# Side-chain changes in an antibody Fv designed against a pyridoxamine 5'-phosphate oxidase family protein

Target, a pyridoxamine 5'-phosphate oxidase family protein from Burkholderiales: MPILPAEWSLCLPMLPSLRLGSCDRDGNPHVCRALAADMLPDGRMLVLLAEHAAPLVVAAIRETAQVAMLATSPRTNRTLHLKGRDACVEPALPVHAELVASRRNTLTRELAEVDGFAGAPFLDHWYGVAVHELVAVRYTVAGAWNQTPGPHAGQAVELEPGP

Starting antibody Fv: VH: EVQLVESGGDLVKPGGSLKLSCAASGFTLSKYEMSWVRQTPDKRLEWVATINDNSDTTYYPDSVKGRFTISRDNAKNTLYLQMSSLKSEDSAMYYCARISDTDYYFFDYWGQGTLVTVSA VL: DIVMTQSPSSLTVTAGEKVTMSCTSSQSLRGSFLSRYYLTWYQQKPGQPPKVLIYWASTRLSGVPDRFTGSGSGTDFTLTISSVQAEDLAVYYCQNLMVNSRTFGGGTKLELK

Predicted complex (target, then binder):
Amino acid sequence: MPILPAEWSLCLPMLPSLRLGSCDRDGNPHVCRALAADMLPDGRMLVLLAEHAAPLVVAAIRETAQVAMLATSPRTNRTLHLKGRDACVEPALPVHAELVASRRNTLTRELAEVDGFAGAPFLDHWYGVAVHELVAVRYTVAGAWNQTPGPHAGQAVELEPGP
Amino acid sequence: EVQLVESGGDLVKPGGSLKLSCAASGFTLSKYEMSWVRQTPDKRLEWVATINDNSDTTYYPDSVKGRFTISRDNAKNTLYLQMSSLKSEDSAMYYCARISDTDYYFFDYWGQGTLVTVSA
Amino acid sequence: DIVMTQSPSSLTVTAGEKVTMSCTSSQSLRGSFLSRYYLTWYQQKPGQPPKVLIYWASTRLSGVPDRFTGSGSGTDFTLTISSVQAEDLAVYYCQNLMVNSRTFGGGTKLELK
Repeated sequence: MPILPAEWSLCLPMLPSLRLGSCDRDGNPHVCRALAADMLPDGRMLVLLAEHAAPLVVAAIRETAQVAMLATSPRTNRTLHLKGRDACVEPALPVHAELVASRRNTLTRELAEVDGFAGAPFLDHWYGVAVHELVAVRYTVAGAWNQTPGPHAGQAVELEPGP
Repeated sequence: EVQLVESGGDLVKPGGSLKLSCAASGFTLSKYEMSWVRQTPDKRLEWVATINDNSDTTYYPDSVKGRFTISRDNAKNTLYLQMSSLKSEDSAMYYCARISDTDYYFFDYWGQGTLVTVSA
Repeated sequence: DIVMTQSPSSLTVTAGEKVTMSCTSSQSLRGSFLSRYYLTWYQQKPGQPPKVLIYWASTRLSGVPDRFTGSGSGTDFTLTISSVQAEDLAVYYCQNLMVNSRTFGGGTKLELK
């Protein structure tokens, strides 16, 4: 199983602005914001969503098991693009609420540095979610690209072999 | 009341083959990452195989890669380890172990083990 | 893979004493998930399989007595038993569970006088 190299996996906490997408069975794309992402100890990616805010994305993942994710730092514009396979959707665990809170705090700080922006209604909308309203999406990385604006934009990230 | 019960350990000659079984009860085996971990006579612990919770992917350390195959039968709720080209250093107590929820990630349940002895 | 080194290999102590044992890894065990250290401590009593005491270096599994404390960061980790009891006779193993490694330390055997 290919895994994201440490250079990128260790910087995921600093890429708090997330979008997640999937295609449904008919090939129609669906996109949403994601609340948090991290790499699990087994090398799979974890992404947290509020299902009620993204029902079409969740349904598409259940149908095709395919995902695409964009993770960005608003402060630095550092950007990682991932494609995933074998994606599954499960109820969230209490530890996932900790991850969501951590990423909300990071995003809030980054937006304050960029915009002088102190909390936004959309952050409250997406991050004010009880554990039972969260779903956890776990997926295997199938491809990764550096999409940071600049000379390296679009360069593929070499994936490492899994354990 | 999670339980893991290993069986199939035996005395075999070098170069021989053996298939171990681990009967799981109290949980659905296919929903968990499962592993085989062995303990050699000097009491060292060594991970030897893993199958992930969707059974698409298996992992092995270099010491057993190409000789050992982990598999499962979801209908029987049973995990297997097929061992071939056995060597004296493969002599050990073989434990079946379950990984906790992948987000906490530790071996939360172990069986009692089954003994494999490789001797001429 | 990550080499896990435990010391001492054995300890002989009197019940009620404080015991400290160490586990050192050849590289950092800090993972990306919540910036946790993927270091697990197991206890194996004679004739039994191992069982977990502590995960994420310092988080005690539910039901594990308060006398067991895990600590450390980076590459250096410690298991402490504040007041050893007779039932603590066991071998203690550390393990990393990083994405590319699942290795155990060699163990520390705890014996009582």

Antibody residues carry the prefix H: or L: for the heavy or light chain, and target residues have no prefix. Numbering is sequential along each chain rather than by an antibody scheme.

The site centred on the target segment from D38 to D42, which ran from a strand into a loop, and on a nearby helix bearing V95, H96, E98 and L99. Residues L40, P41, L46, L93 and V95 offered nonpolar surface, which CDR-L1 and CDR-H3 shared. Around them, salt bridges joined H:D53 to R44, H:D103 to R138 and L:R36 to E98.

Each step was made on the best design so far, called the reference, and compared with it. All structures and shifts in binding described here were computed, not measured.

## 1. Positions H:54, H:59 and L:34

The first step changed N to A at position H:54, Y to R at position H:59 and L to F at position L:34. Computed binding went down, and the starting design remained the reference.

H:Y59 had rested against M1 and P163, L:L34 had lain against E98 and L99 with its backbone hydrogen-bonded to D38, and H:N54 had only grazed D86. The variant could not be placed reliably. Arginine may have suited the nonpolar chain ends poorly, or phenylalanine may have crowded the helix.

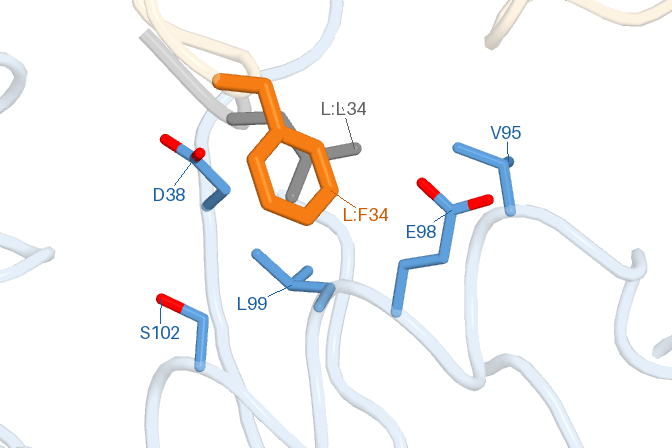
L to F at position L:34, with the old side chain in gray, the new one in orange and target residues, including D38, E98 and L99, in blue. In every panel, a dashed line is a polar contact in that particular model; a bond that most other predictions lack is treated as absent in the text.

## 2. Positions H:57 and H:102

The changes were T to S at position H:57 and T to S at position H:102. Computed binding went up sharply, and this variant became the reference.

Each change removed a methyl group and kept a hydroxyl. Position H:57 had no lasting contact before or after. H:T102 had hydrogen-bonded to R138, whereas the serine only brushed L40, P41, D42, R44 and R138. Elsewhere, L:N100 gained a hydrogen bond to the backbone of P161. The antibody may have settled slightly differently, but the contacts did not explain so large a gain.

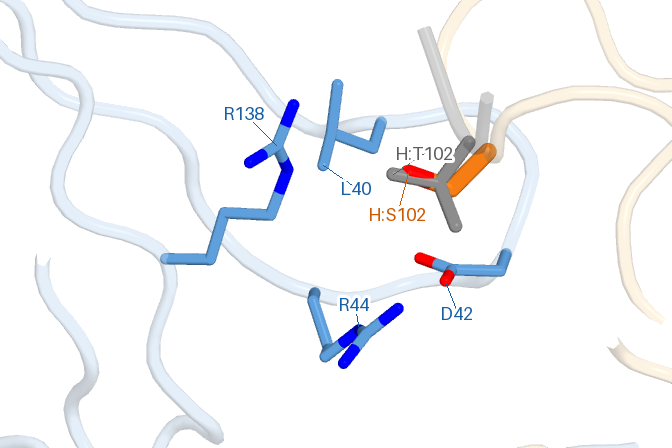
T to S at position H:102, with target residues L40, D42, R44 and R138.

## 3. Positions H:105, L:35 and L:36

This step combined Y to D at position H:105, S to T at position L:35 and R to Y at position L:36. The calculation strongly disfavored it, and the changes were dropped.

No dependable complex emerged, so only the old contacts offered clues. Aspartate replaced a ring lying on P41 and D42, possibly bringing two negative charges together, and tyrosine could not reproduce the salt bridge from L:R36 to E98. L:S35 had merely skimmed P13.

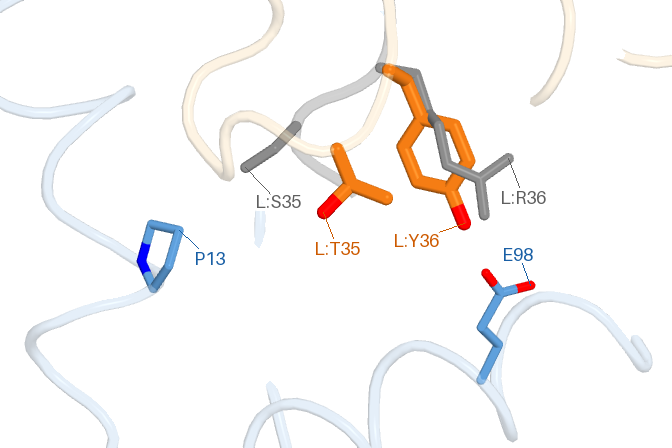
R to Y at position L:36 and S to T at position L:35, overlaid on the reference pose, with target residues P13 and E98.

## 4. Positions H:53, H:103 and L:33

Changing D to S at position H:53, D to N at position H:103 and F to M at position L:33 was expected to hurt binding greatly. The reference was kept.

The charges that paired with R44 and R138 were both removed, along with a ring that contacted D38, L40, P41, L46 and V95. Flexible methionine may have covered that patch less well, although the new geometry was uncertain and the three losses could not be separated.

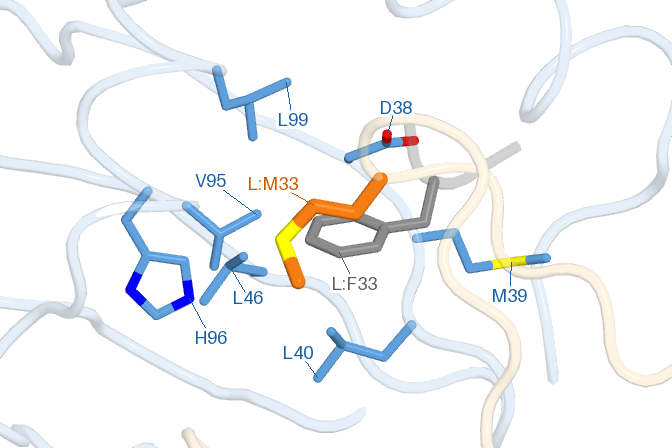
F to M at position L:33, with target residues including D38, L40, L46 and V95.

## 5. Positions H:102, L:31 and L:34

Next came S to E at position H:102, G to E at position L:31 and L to M at position L:34. Computed binding went down steeply, and none was retained.

H:S102 had sat near D42, L:G31 had lightly touched L10, and L:L34 had leaned on the helix. The model gave no trustworthy arrangement afterwards. Glutamate might have been too large at either small position, or repelled by D42 at the first, and replacing glycine could have strained CDR-L1.

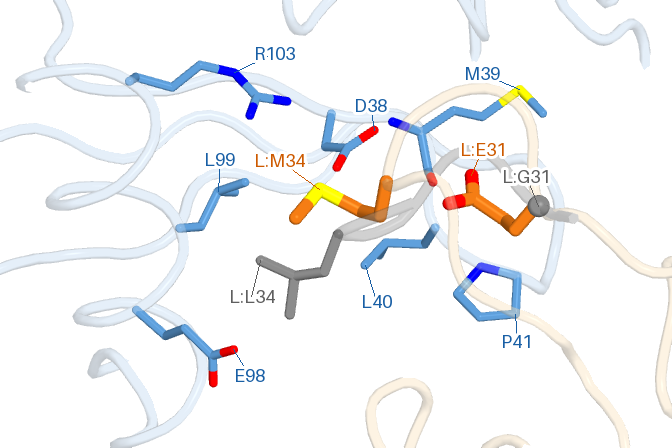
L to M at position L:34 and G to E at position L:31, overlaid on the reference pose, with target residues including D38, E98 and L99.

## 6. Positions H:102, L:33 and L:99

This variant carried S to T at position H:102, F to Y at position L:33 and V to P at position L:99. Computed binding was essentially unchanged, so the reference stood.

L:Y33 kept the ring's contacts except that with V95, while L:P99 held on to I3 and added M39. Hydrogen bonds from L:S32 and L:N100 to the target backbone were lost, but H:N54 gained one to the backbone of D86, H:Y59 reached M1 and L:S32 reached L10. These shifts may have cancelled out. The restored threonine made the same faint contacts as serine, which cautioned against crediting step 2 to H:S102 alone.

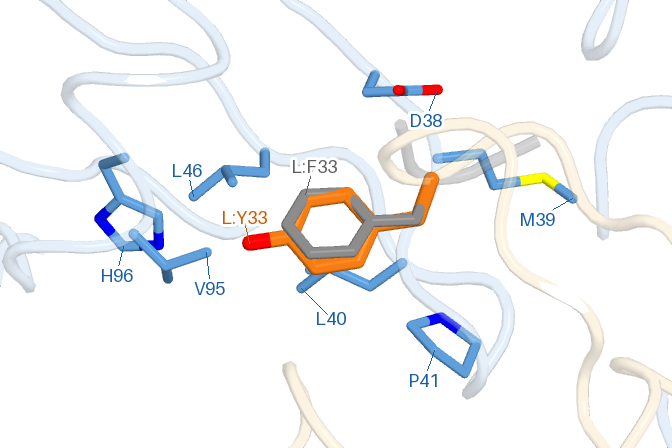
F to Y at position L:33, with target residues including D38, L40, P41 and L46.

## 7. Positions L:32 and L:36

The pairing of S to G at position L:32 with R to K at position L:36 was heavily disfavored by the calculation and was set aside.

L:S32 had hydrogen-bonded to D38 and the backbone of S9, linking two parts of the site. Glycine has no hydroxyl and tends to loosen a loop. Lysine kept the positive charge but may have met E98 less well than arginine's broad guanidinium group. Neither idea could be checked, because the binding mode was unresolved.

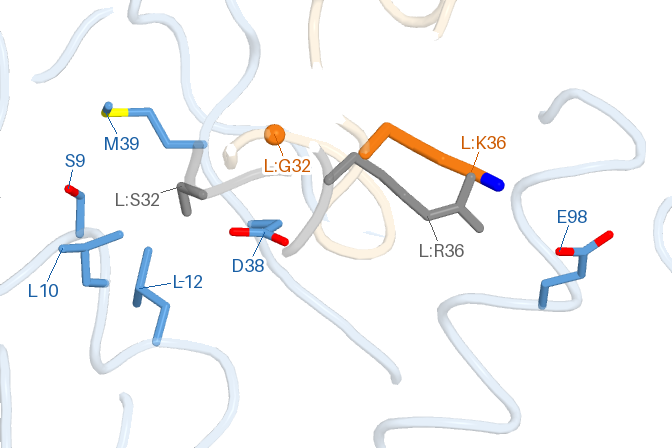
S to G at position L:32 and R to K at position L:36, with target residues including S9, D38 and E98.

## 8. Positions H:59, L:32 and L:34

With Y to N at position H:59, S to R at position L:32 and L to W at position L:34, computed binding went far down. The reference stayed in place.

The ring that touched P163 was gone, and two bulky residues entered the stretch of CDR-L1 that had fitted closely against S9, D38 and the helix. Crowding was a plausible cause, though the prediction settled on no clear complex.

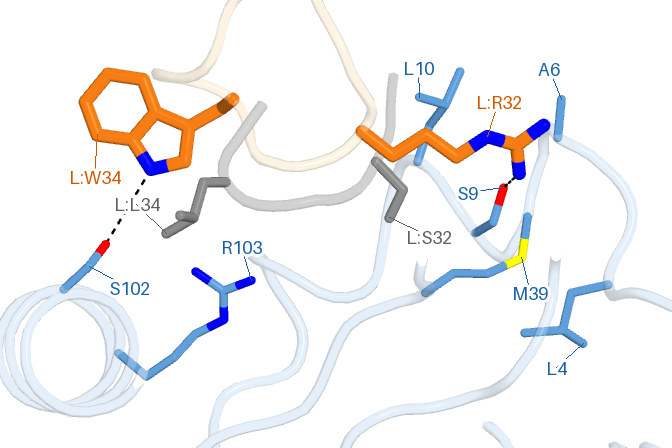
S to R at position L:32 and L to W at position L:34, with target residues including S9, L10 and M39.

## 9. Positions H:102 and L:99

This step introduced S to I at position H:102 and V to T at position L:99. The pair was expected to hurt binding severely and was not carried forward.

Isoleucine would have put nonpolar bulk near the charged D42, R44 and R138. Threonine would have put a hydroxyl where valine had made a nonpolar contact with I3. Either mismatch could have mattered, but the variant's contacts were too uncertain to read.

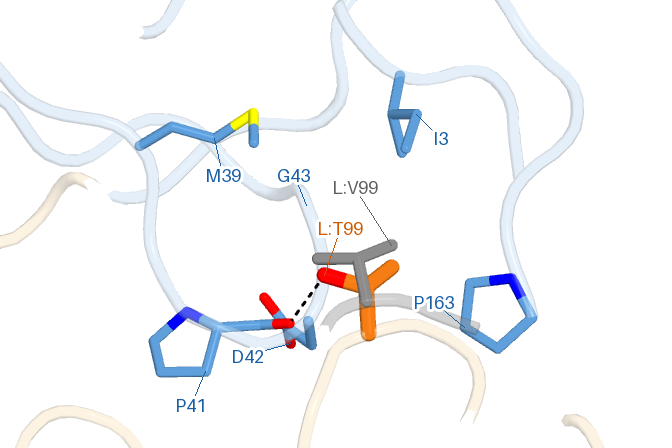
V to T at position L:99, with target residues including I3, M39 and P41.

## 10. Positions H:53, H:105 and L:38

The changes were D to T at position H:53, Y to H at position H:105 and Y to E at position L:38. The calculation disfavored them by a wide margin, leaving the reference as it was.

Both tyrosines had lain against P41, and aromatic faces generally pair well with proline rings. No reliable structure was obtained, but weakening this enclosure and losing the salt bridge to R44 probably outweighed any relief of the repulsion between H:D53 and D42.

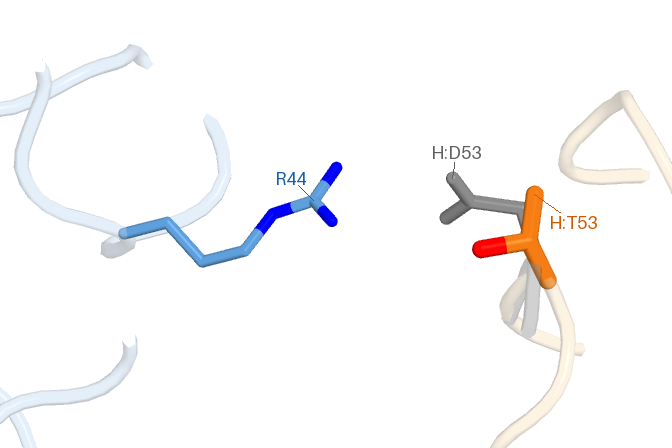
D to T at position H:53, overlaid on the reference pose, with target residue R44.

## 11. Positions H:59, H:105 and L:35

After Y to F at position H:59, Y to W at position H:105 and S to G at position L:35, computed binding went down markedly. The variant was discarded.

The positions facing P163, P41 and D42 stayed aromatic, yet the antibody could no longer be positioned with confidence. The old contacts offered no clear explanation. Tryptophan may have been too large, or glycine may have made CDR-L1 too mobile.

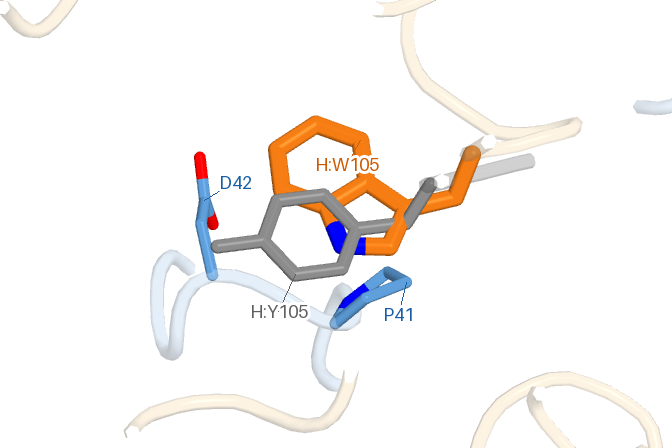
Y to W at position H:105, with target residues P41 and D42.

## 12. Positions L:34 and L:38

Combining L to R at position L:34 with Y to V at position L:38 was expected to hurt binding substantially, and the reference was retained.

Arginine might in principle have paired with E98, but no credible model supported this. It replaced a leucine suited to L99, while valine was probably too short to reach P41 as tyrosine had.

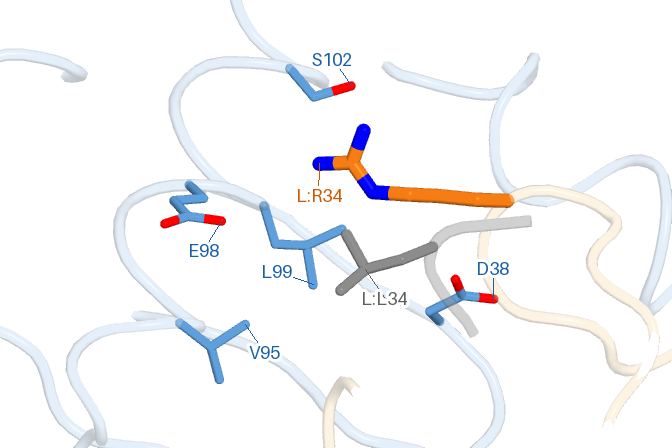
L to R at position L:34, with target residues including D38, E98 and L99.

## 13. Positions H:29, H:52 and H:103

This step combined L to V at position H:29, N to F at position H:52 and D to Y at position H:103. The calculation strongly favored it, and it became the reference.

H:Y103 gave up the salt bridge to R138 but kept the contact with L40 and a hydrogen bond to H96, and its ring extended onto L46, L93 and V95. H:F52 lay against M1 and P163, where asparagine had made no stable contact. H:S102 gained a hydrogen bond to D42, while position H:29 still had no steady contact. Burial of more nonpolar surface probably drove the gain, although no single change could be credited.

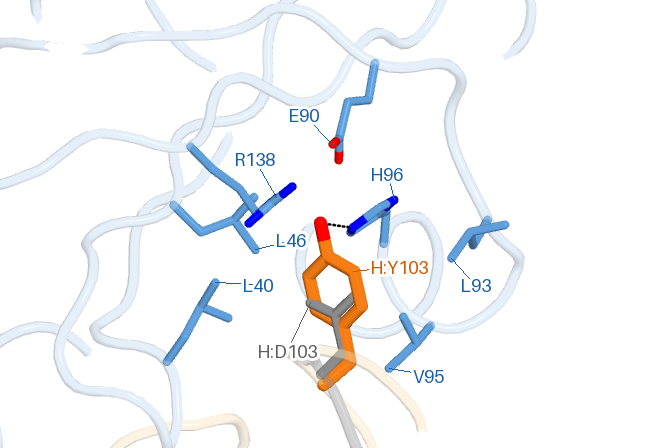
D to Y at position H:103, with target residues including L40, L46, L93, V95, H96 and R138.

## 14. Positions H:103, L:36 and L:99

The new reference received Y to F at position H:103, R to N at position L:36 and V to D at position L:99. Computed binding went down sharply, and the changes were rejected.

Phenylalanine lacked a hydroxyl to offer H96, asparagine had no charge to pair with E98, and aspartate brought a charge to the position facing I3. With the complex poorly defined, any of these could have been responsible.

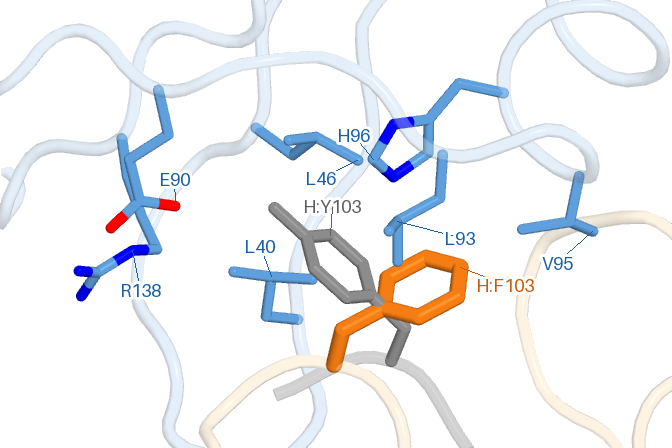
Y to F at position H:103, with target residues including L40, L93, V95 and H96.

## The resulting design and the preferences of the site

The best design came from step 13 and was predicted to bind far better than the start. It carried H:S57 and H:S102 from step 2, together with H:V29, H:F52 and H:Y103.

Final sequence: VH: EVQLVESGGDLVKPGGSLKLSCAASGFTVSKYEMSWVRQTPDKRLEWVATIFDNSDSTYYPDSVKGRFTISRDNAKNTLYLQMSSLKSEDSAMYYCARISDSYYYFFDYWGQGTLVTVSA VL: DIVMTQSPSSLTVTAGEKVTMSCTSSQSLRGSFLSRYYLTWYQQKPGQPPKVLIYWASTRLSGVPDRFTGSGSGTDFTLTISSVQAEDLAVYYCQNLMVNSRTFGGGTKLELK

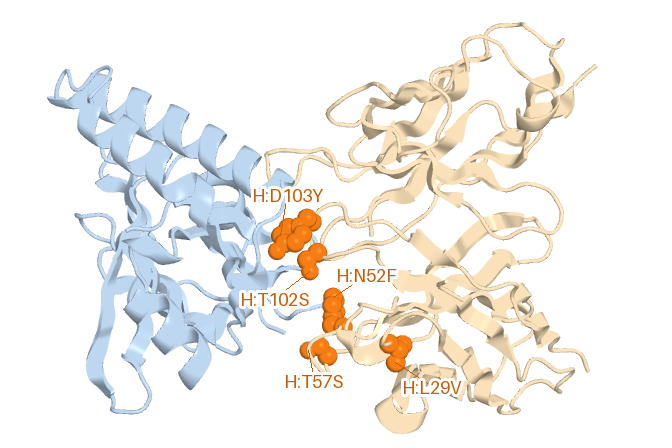
The whole final complex, with the target in pale blue, the antibody in pale orange and the side chains that differ from the start as orange spheres.

The predictions favored aromatic cover of the target's nonpolar surface: H:Y103 and L:F33 over L40, L46 and V95, H:Y105 and L:Y38 against P41, and H:F52 and H:Y59 at the chain ends. Smaller nonpolar residues completed it, with L:L34 on the helix and L:V99 on I3. Tyrosine at L:33 and proline at L:99 were tolerated in one combination.

The favored polar partners were L:S32 for S9 and D38, a small hydroxyl residue at H:102 near D42 and R138, H:D53 for R44 and L:R36 for E98. Because changes always came in groups, each positional preference remained an inference. The calculations disfavored combinations that added bulk or glycine to CDR-L1, replaced L:L34 or L:R36, altered the tyrosines on P41, enlarged H:102 beyond threonine or put a polar side chain at L:99.